The binder covers a patch of strand, loops and neighboring helix on a thioredoxin-like fold domain-containing protein from Chloroflexota. This surface mixes hydrophobic side chains with acidic groups and exposed backbone.

Target sequence: MKQVLRVYVAEDCPGCVEACDTAFRIEQDYPHVSVQVIDVEKTSEAIPEEVFATPTYILNNRIVSLGNPGPTDIARWMQNPQSA

The starting design is an 86-residue minibinder that meets the patch with its first and third helices.

Starting sequence: SNYEDYKREIQGIIFKILPKVKENDVEAIKELLRELIRVAEEANDVRFSHLLRGLIRYLYRKFGERVAELLMQLMQVVIEMEEKNQ

In silico complex, binder last:
Amino acid sequence: MKQVLRVYVAEDCPGCVEACDTAFRIEQDYPHVSVQVIDVEKTSEAIPEEVFATPTYILNNRIVSLGNPGPTDIARWMQNPQSA
Amino acid sequence: SNYEDYKREIQGIIFKILPKVKENDVEAIKELLRELIRVAEEANDVRFSHLLRGLIRYLYRKFGERVAELLMQLMQVVIEMEEKNQ
């Protein structure tokens, strides 16, 4: 099953610079995960209704973080993708 | 840290609210909003301001006047966080 992580960001968004850095780090550490950084102000794709703030991290179709993750959160997502 | 503890608690409450939105369970949302207001006030940390403002806009769009009183209370907590950090 392909893993897709979407990281929703915006301009003038507290924590979104950190979110972009985090996305690049996840890409490096988990090469089997497709990581997409989506700028909610620039994308032509529909934004999920439940994305009410940025940054927001969605793994496959489940919000795994509102705001940037803590140090162990990413490993937990990847070991048990059903956990939030 | 107190911030990480409050972040986990606030995030947990919001994760309980989101399924209730899909279920259109306004009374459950109100109870969860009361809990969120208490925790947000206790945290009193401007770093939650952006997230909470987004949630307020989202819930008001979905439910309007049915949740307006509680959303105004939450907005007041957010405003106080922002003012205290100025």

All structures and outcomes here are computed predictions, and none has been checked by experiment. Each design makes one swap in the binder and is compared with the incumbent, the best design so far, which is initially the starting sequence.

Arg61→Asp is predicted to weaken binding sharply. Arg61, on the binder's third helix, only grazes the target's Glu49, yet with aspartate there the complex cannot be modelled with confidence. A plausible reason is that a negative charge replaces a positive one beside an acidic loop. Arginine stays.

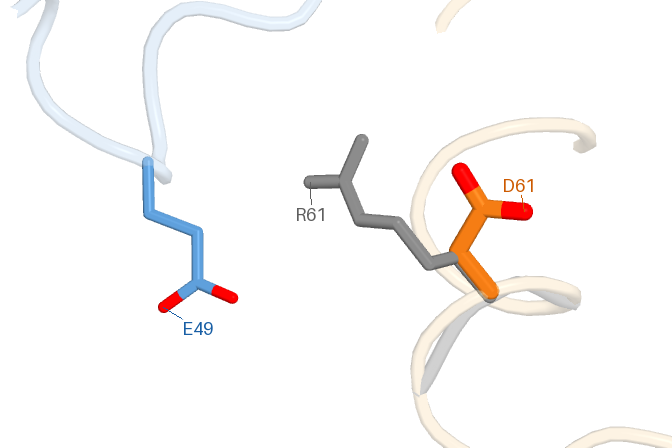
Arg61→Asp is overlaid on the earlier design's pose near target Glu49, with the old side chain gray, the new one orange and target residues blue. Throughout, dashed lines are the polar contacts of just the one model drawn; the text goes by what most predictions agree on, which may be fewer bonds.

With Phe15→Tyr, the modelled interaction gets weaker. Phenylalanine on the first helix rests against the target's Ile63 and Leu66. Tyrosine keeps the Leu66 contact and hydrogen-bonds to its backbone, but loses Ile63, while the binder's Gln11 stops packing against Leu66. The new bond apparently does not repay the lost packing, so the swap is dropped.

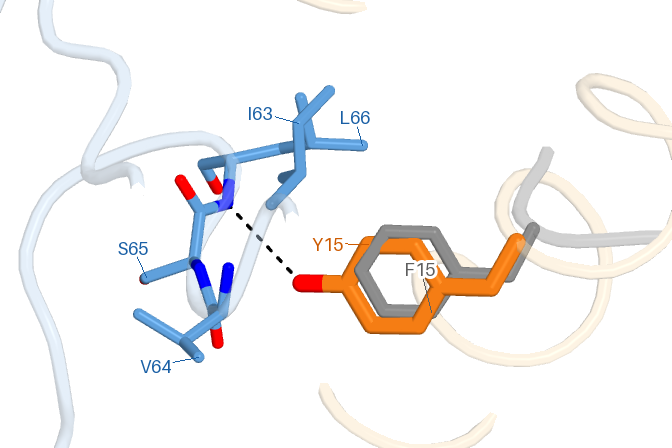
Phe15→Tyr is shown beside target Ile63, Val64, Ser65 and Leu66.

Leu55→Asn is expected to hurt badly. Leu55, on the third helix, lies against the ring of the target's Phe52, and the asparagine design has no reliable pose. A small polar amide is probably a poor substitute for leucine against an aromatic surface. The incumbent stands.

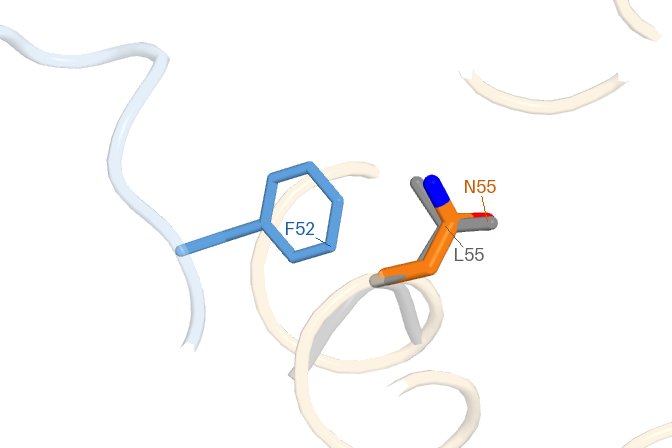
Leu55→Asn is overlaid on the earlier design's pose next to target Phe52.

Leu51→Asn leaves predicted binding about the same. One helical turn from position 55, this leucine contacts the target's Phe52 and Leu66. Asparagine gives up that packing, and the binder's Gln11 loses its own against Leu66, but the new amide hydrogen-bonds to the Leu66 backbone. Gain and loss seem to cancel, and leucine is retained.

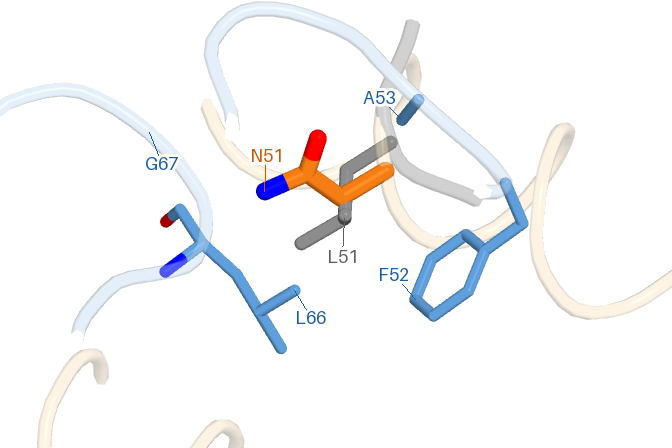
Leu51→Asn is shown with target Phe52, Ala53, Leu66 and Gly67.

Arg61→Glu is predicted to impair binding. Arginine's light touch on the target's Glu49 again gives way to an uncertain pose, although the setback is smaller than with aspartate. That both acids fare poorly is consistent with charge repulsion from this loop. Arg61 remains.

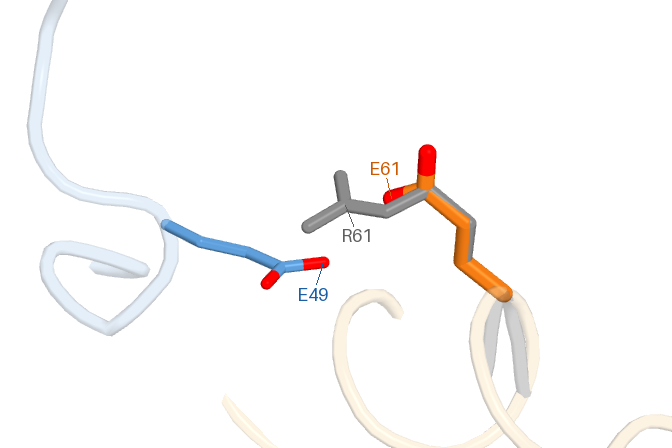
Arg61→Glu is overlaid on the earlier design's pose near target Glu49.

Gln11→Thr makes little difference to the modelled interaction. Glutamine on the first helix both packs against the target's Leu66 and hydrogen-bonds to its backbone. The shorter threonine keeps only the packing, which suggests that this particular bond is dispensable. With nothing gained, the swap is not adopted.

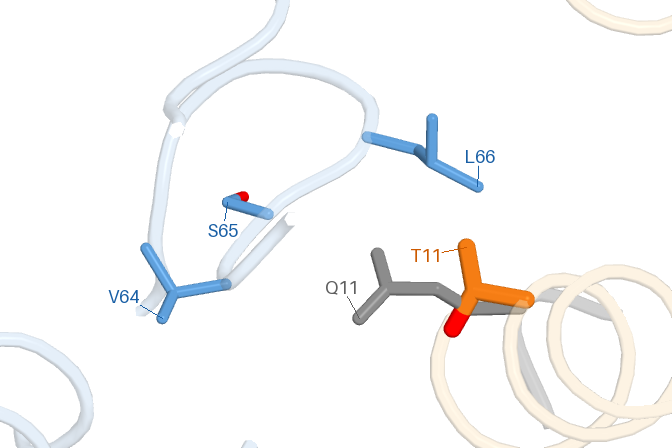
Gln11→Thr is shown beside target Val64, Ser65 and Leu66.

Arg8→Tyr is predicted to strengthen binding. Arginine on the first helix sits near the target's Arg76, bringing like charges together. Tyrosine is neutral, and it packs against and hydrogen-bonds to Asp73 on a target helix. Relief of repulsion and the new contacts may both contribute. This design becomes the incumbent.

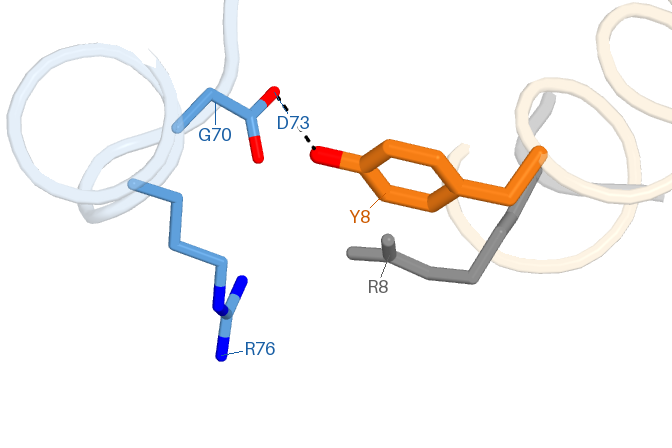
Arg8→Tyr is shown with target Gly70, Asp73 and Arg76.

For Ile13→Val, predicted binding is essentially unchanged. Although position 13 belongs to the first helix, neither side chain makes lasting contact with the target, so trimming a methyl group has little to act on at the interface. Isoleucine is kept.

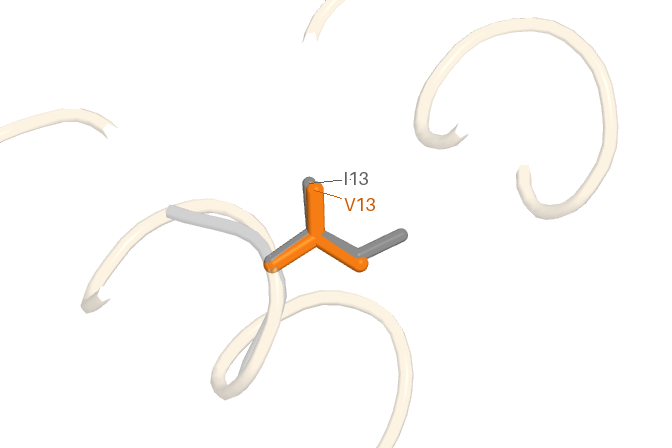
Ile13→Val is shown with no target residue near enough to draw.

Gly54→Ile makes the modelled interaction much weaker. Gly54, on the third helix, just brushes the target's Phe52, and with isoleucine no dependable pose emerges. Glycine's lack of a side chain may be what lets the helix approach that ring, in which case a bulky, branched residue would obstruct it. Glycine stays.

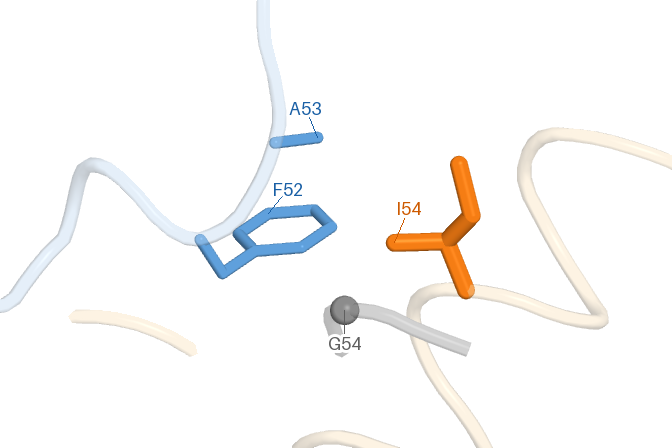
Gly54→Ile is shown next to target Phe52 and Ala53.

Tyr58→Trp is expected to help. In the incumbent, this third-helix tyrosine lies against the target's Glu49, Glu50 and Phe52. Tryptophan preserves those contacts and adds a hydrogen bond to the Glu49 backbone. Its indole offers both a broad face and an NH donor, which likely suits a loop presenting an aromatic ring and backbone carbonyls. Trp58 joins Tyr8 in the incumbent.

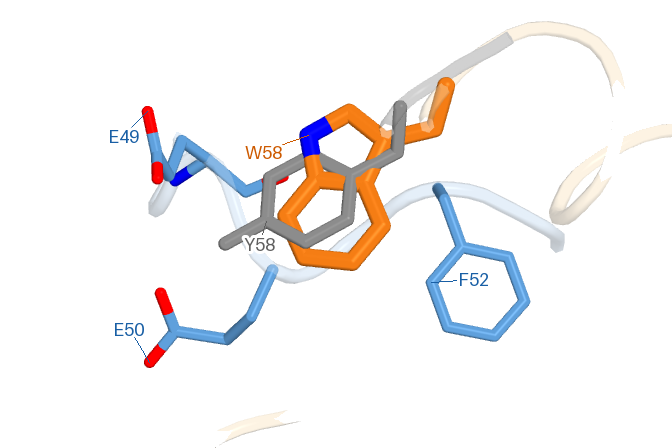
Tyr58→Trp is shown against target Glu49, Glu50 and Phe52.

Lys30→Arg has no appreciable effect on predicted binding. Position 30 is on the second helix, where neither residue holds a contact with the target, and the swap conserves the positive charge. It is not carried forward.

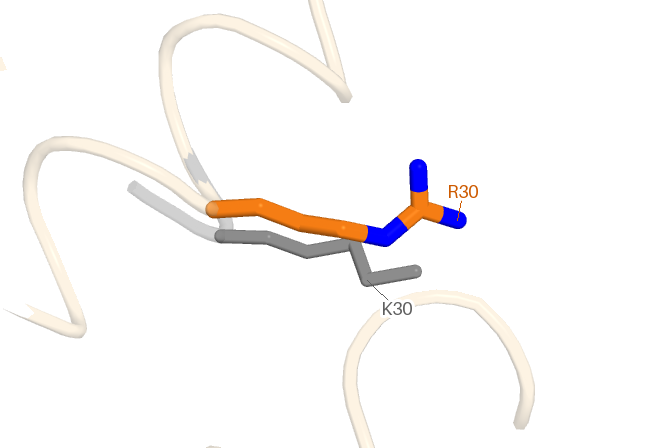
Lys30→Arg is shown with no target residue close by.

Ile14→Gly is predicted to impair binding severely. From the first helix, isoleucine reaches both Phe52 and Leu66 of the target, whereas the glycine design cannot be placed confidently. Removing the side chain probably leaves a hole in the hydrophobic center of the interface, and glycine may also loosen the helix. Ile14 is retained.

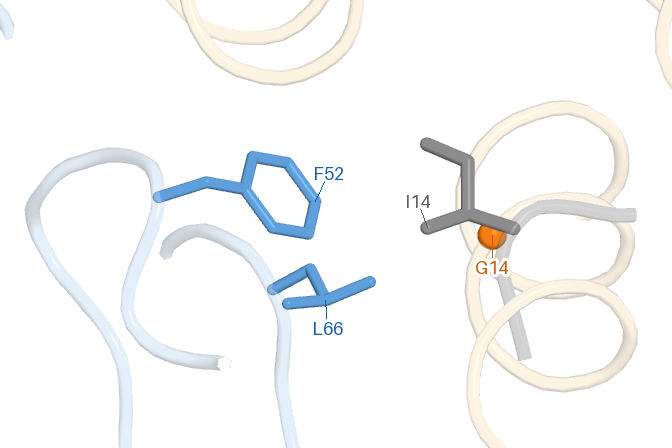
Ile14→Gly is shown with target Phe52 and Leu66.

Leu51→Ile is expected to hurt. Both isomers contact the target's Phe52 and Leu66, but with isoleucine the binder's neighboring His50 no longer packs against the target's Pro14. Since asparagine is tolerated here, shape is a likelier explanation than polarity: branching next to the backbone may shift how the helix sits. The incumbent holds.

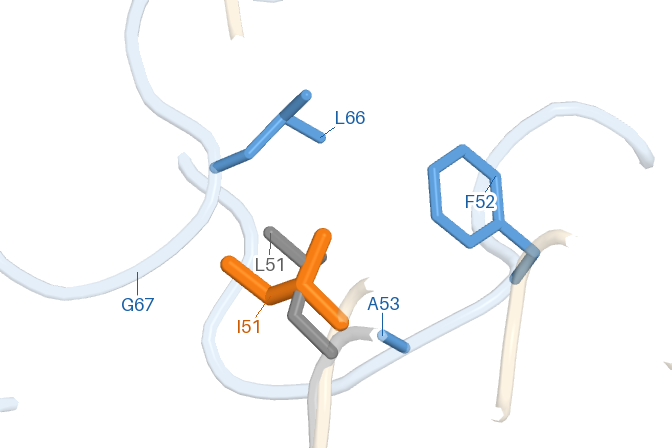
Leu51→Ile is shown with target Phe52, Ala53, Leu66 and Gly67.

With Glu4→Arg, the modelled interaction gets much stronger. Glutamate near the start of the first helix only skims the target's Gly70 and Pro71. Arginine packs against Gly70 and hydrogen-bonds to the backbone of Asn68. Meanwhile the binder's Lys7 leaves the Asn68 backbone and bonds instead to the target's Ser65 and the Leu66 backbone. Arginine's long reach and donor-rich tip seem to suit this loop, and the rearrangement may add to the gain. The new incumbent carries Arg4, Tyr8 and Trp58.

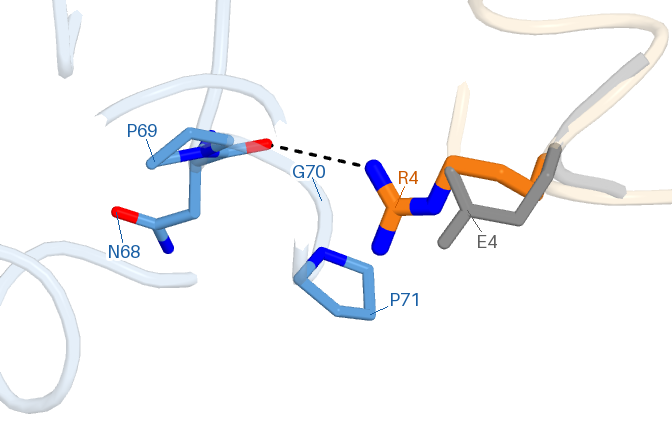
Glu4→Arg is shown along target Asn68, Pro69, Gly70 and Pro71.

His50→Gln leaves the modelled interaction roughly level. Histidine on the third helix packs against the target's Pro14 and hydrogen-bonds to the Thr54 backbone, while glutamine merely brushes Ala53. The contacts do not explain why that loss costs so little. Histidine stays.

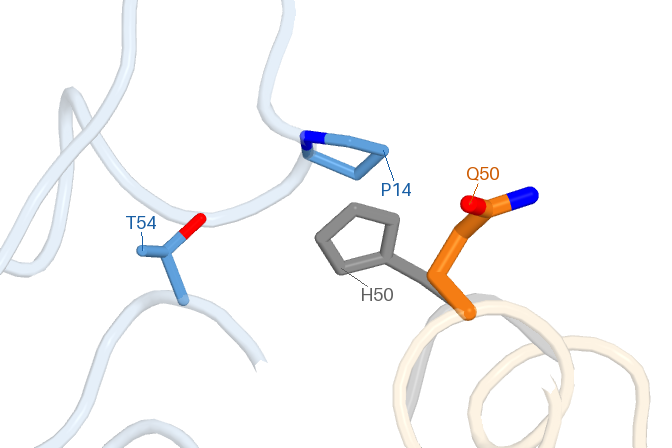
His50→Gln is shown near target Pro14 and Thr54.

Leu51→Met is expected neither to help nor to hurt. Methionine keeps leucine's contact with the target's Phe52 and trades Leu66 for Ala53. Like leucine and asparagine, it has no branch next to the backbone, which fits the idea that shape matters at this position. Leucine remains in the incumbent.

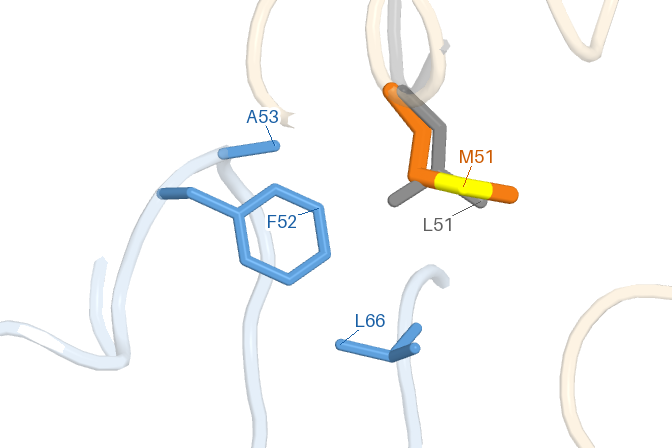
Leu51→Met is shown with target Phe52, Ala53 and Leu66.

Predicted binding hardly moves with Arg57→Val. This third-helix arginine makes only glancing contact with the target's Phe52, and valine makes no persistent contact. Neither the charge nor the length of the side chain appears important here, and the swap is set aside.

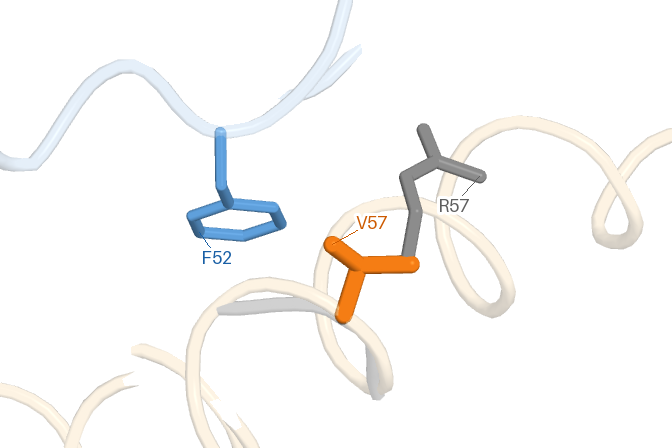
Arg57→Val is shown near target Phe52.

Lys7→Met is predicted to weaken binding. In the incumbent, this first-helix lysine hydrogen-bonds to the target's Ser65 and the Leu66 backbone. Methionine has a similar length but no amino group, and only grazes Leu66 and Gly67. The site appears to need a hydrogen-bond donor, so lysine is kept.

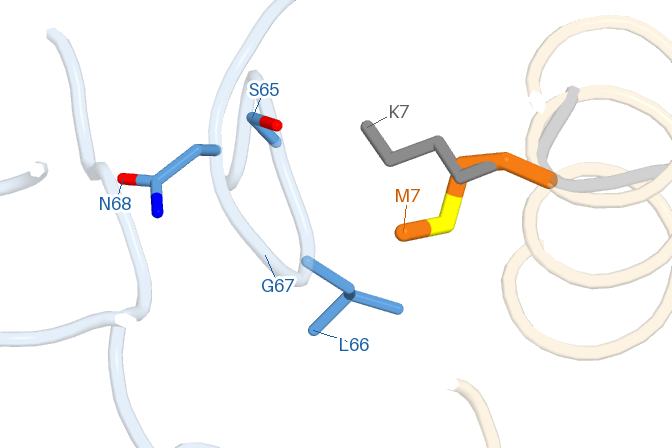
Lys7→Met is shown beside target Ser65, Leu66, Gly67 and Asn68.

Phe15→His makes the modelled interaction far weaker. Histidine keeps phenylalanine's contact with the target's Ile63 but loses Leu66. Along the same binder helix, Arg4 stops packing against the target's Gly70, and Lys7 abandons Ser65 and Leu66 to return to the Asn68 backbone. Taken with the tyrosine result, this suggests that a nonpolar ring spanning Ile63 and Leu66 helps seat the helix. Phenylalanine stays.

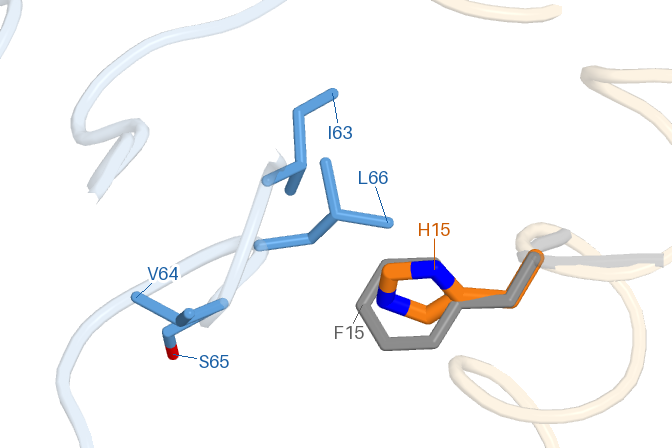
Phe15→His is shown beside target Ile63, Val64, Ser65 and Leu66.

The best design overall carries Glu4→Arg/Arg8→Tyr/Tyr58→Trp. It is predicted to bind much more strongly than the starting design, and its interface is modelled with confidence.

Final sequence: SNYRDYKYEIQGIIFKILPKVKENDVEAIKELLRELIRVAEEANDVRFSHLLRGLIRWLYRKFGERVAELLMQLMQVVIEMEEKNQ

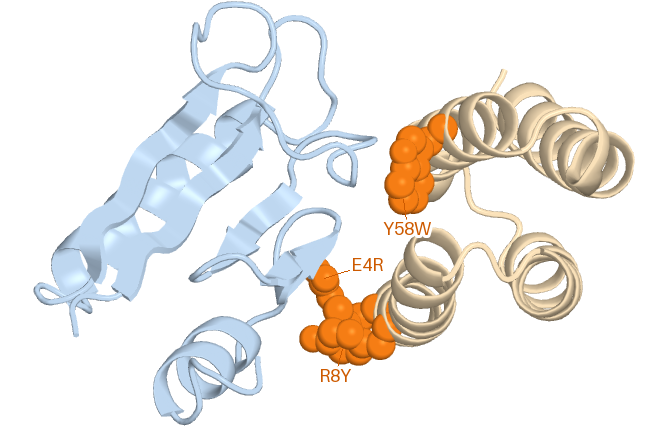
The final complex is shown with the target pale blue, the binder pale orange and the side chains that differ from the start as orange spheres.

For this target, the predictions favor a hydrophobic center over its Phe52, Ile63 and Leu66, supplied by the binder's Ile14, Phe15 and Leu55, with Gly54 apparently leaving room for close approach. Binder position 51 accepts leucine, methionine or asparagine, while positions 11, 50 and 57 each tolerate the alternative tried.

Around that center, they favor side chains that can donate hydrogen bonds, often to the target's backbone. Arg4 and Lys7 serve the target's stretch from Ser65 to Gly70, Tyr8 meets Asp73, and Trp58 covers the loop from Glu49 to Phe52. The binder's Lys62 keeps its salt bridge to Glu49, though no swap probes its worth.

The predictions argue against acids at binder position 61, near the target's Glu49, and against arginine at 8, near its Arg76. They also disfavor more polar residues at 15 and 55, losing the side chain at 14, adding bulk at 54, branching next to the backbone at 51, and removing the donor at 7.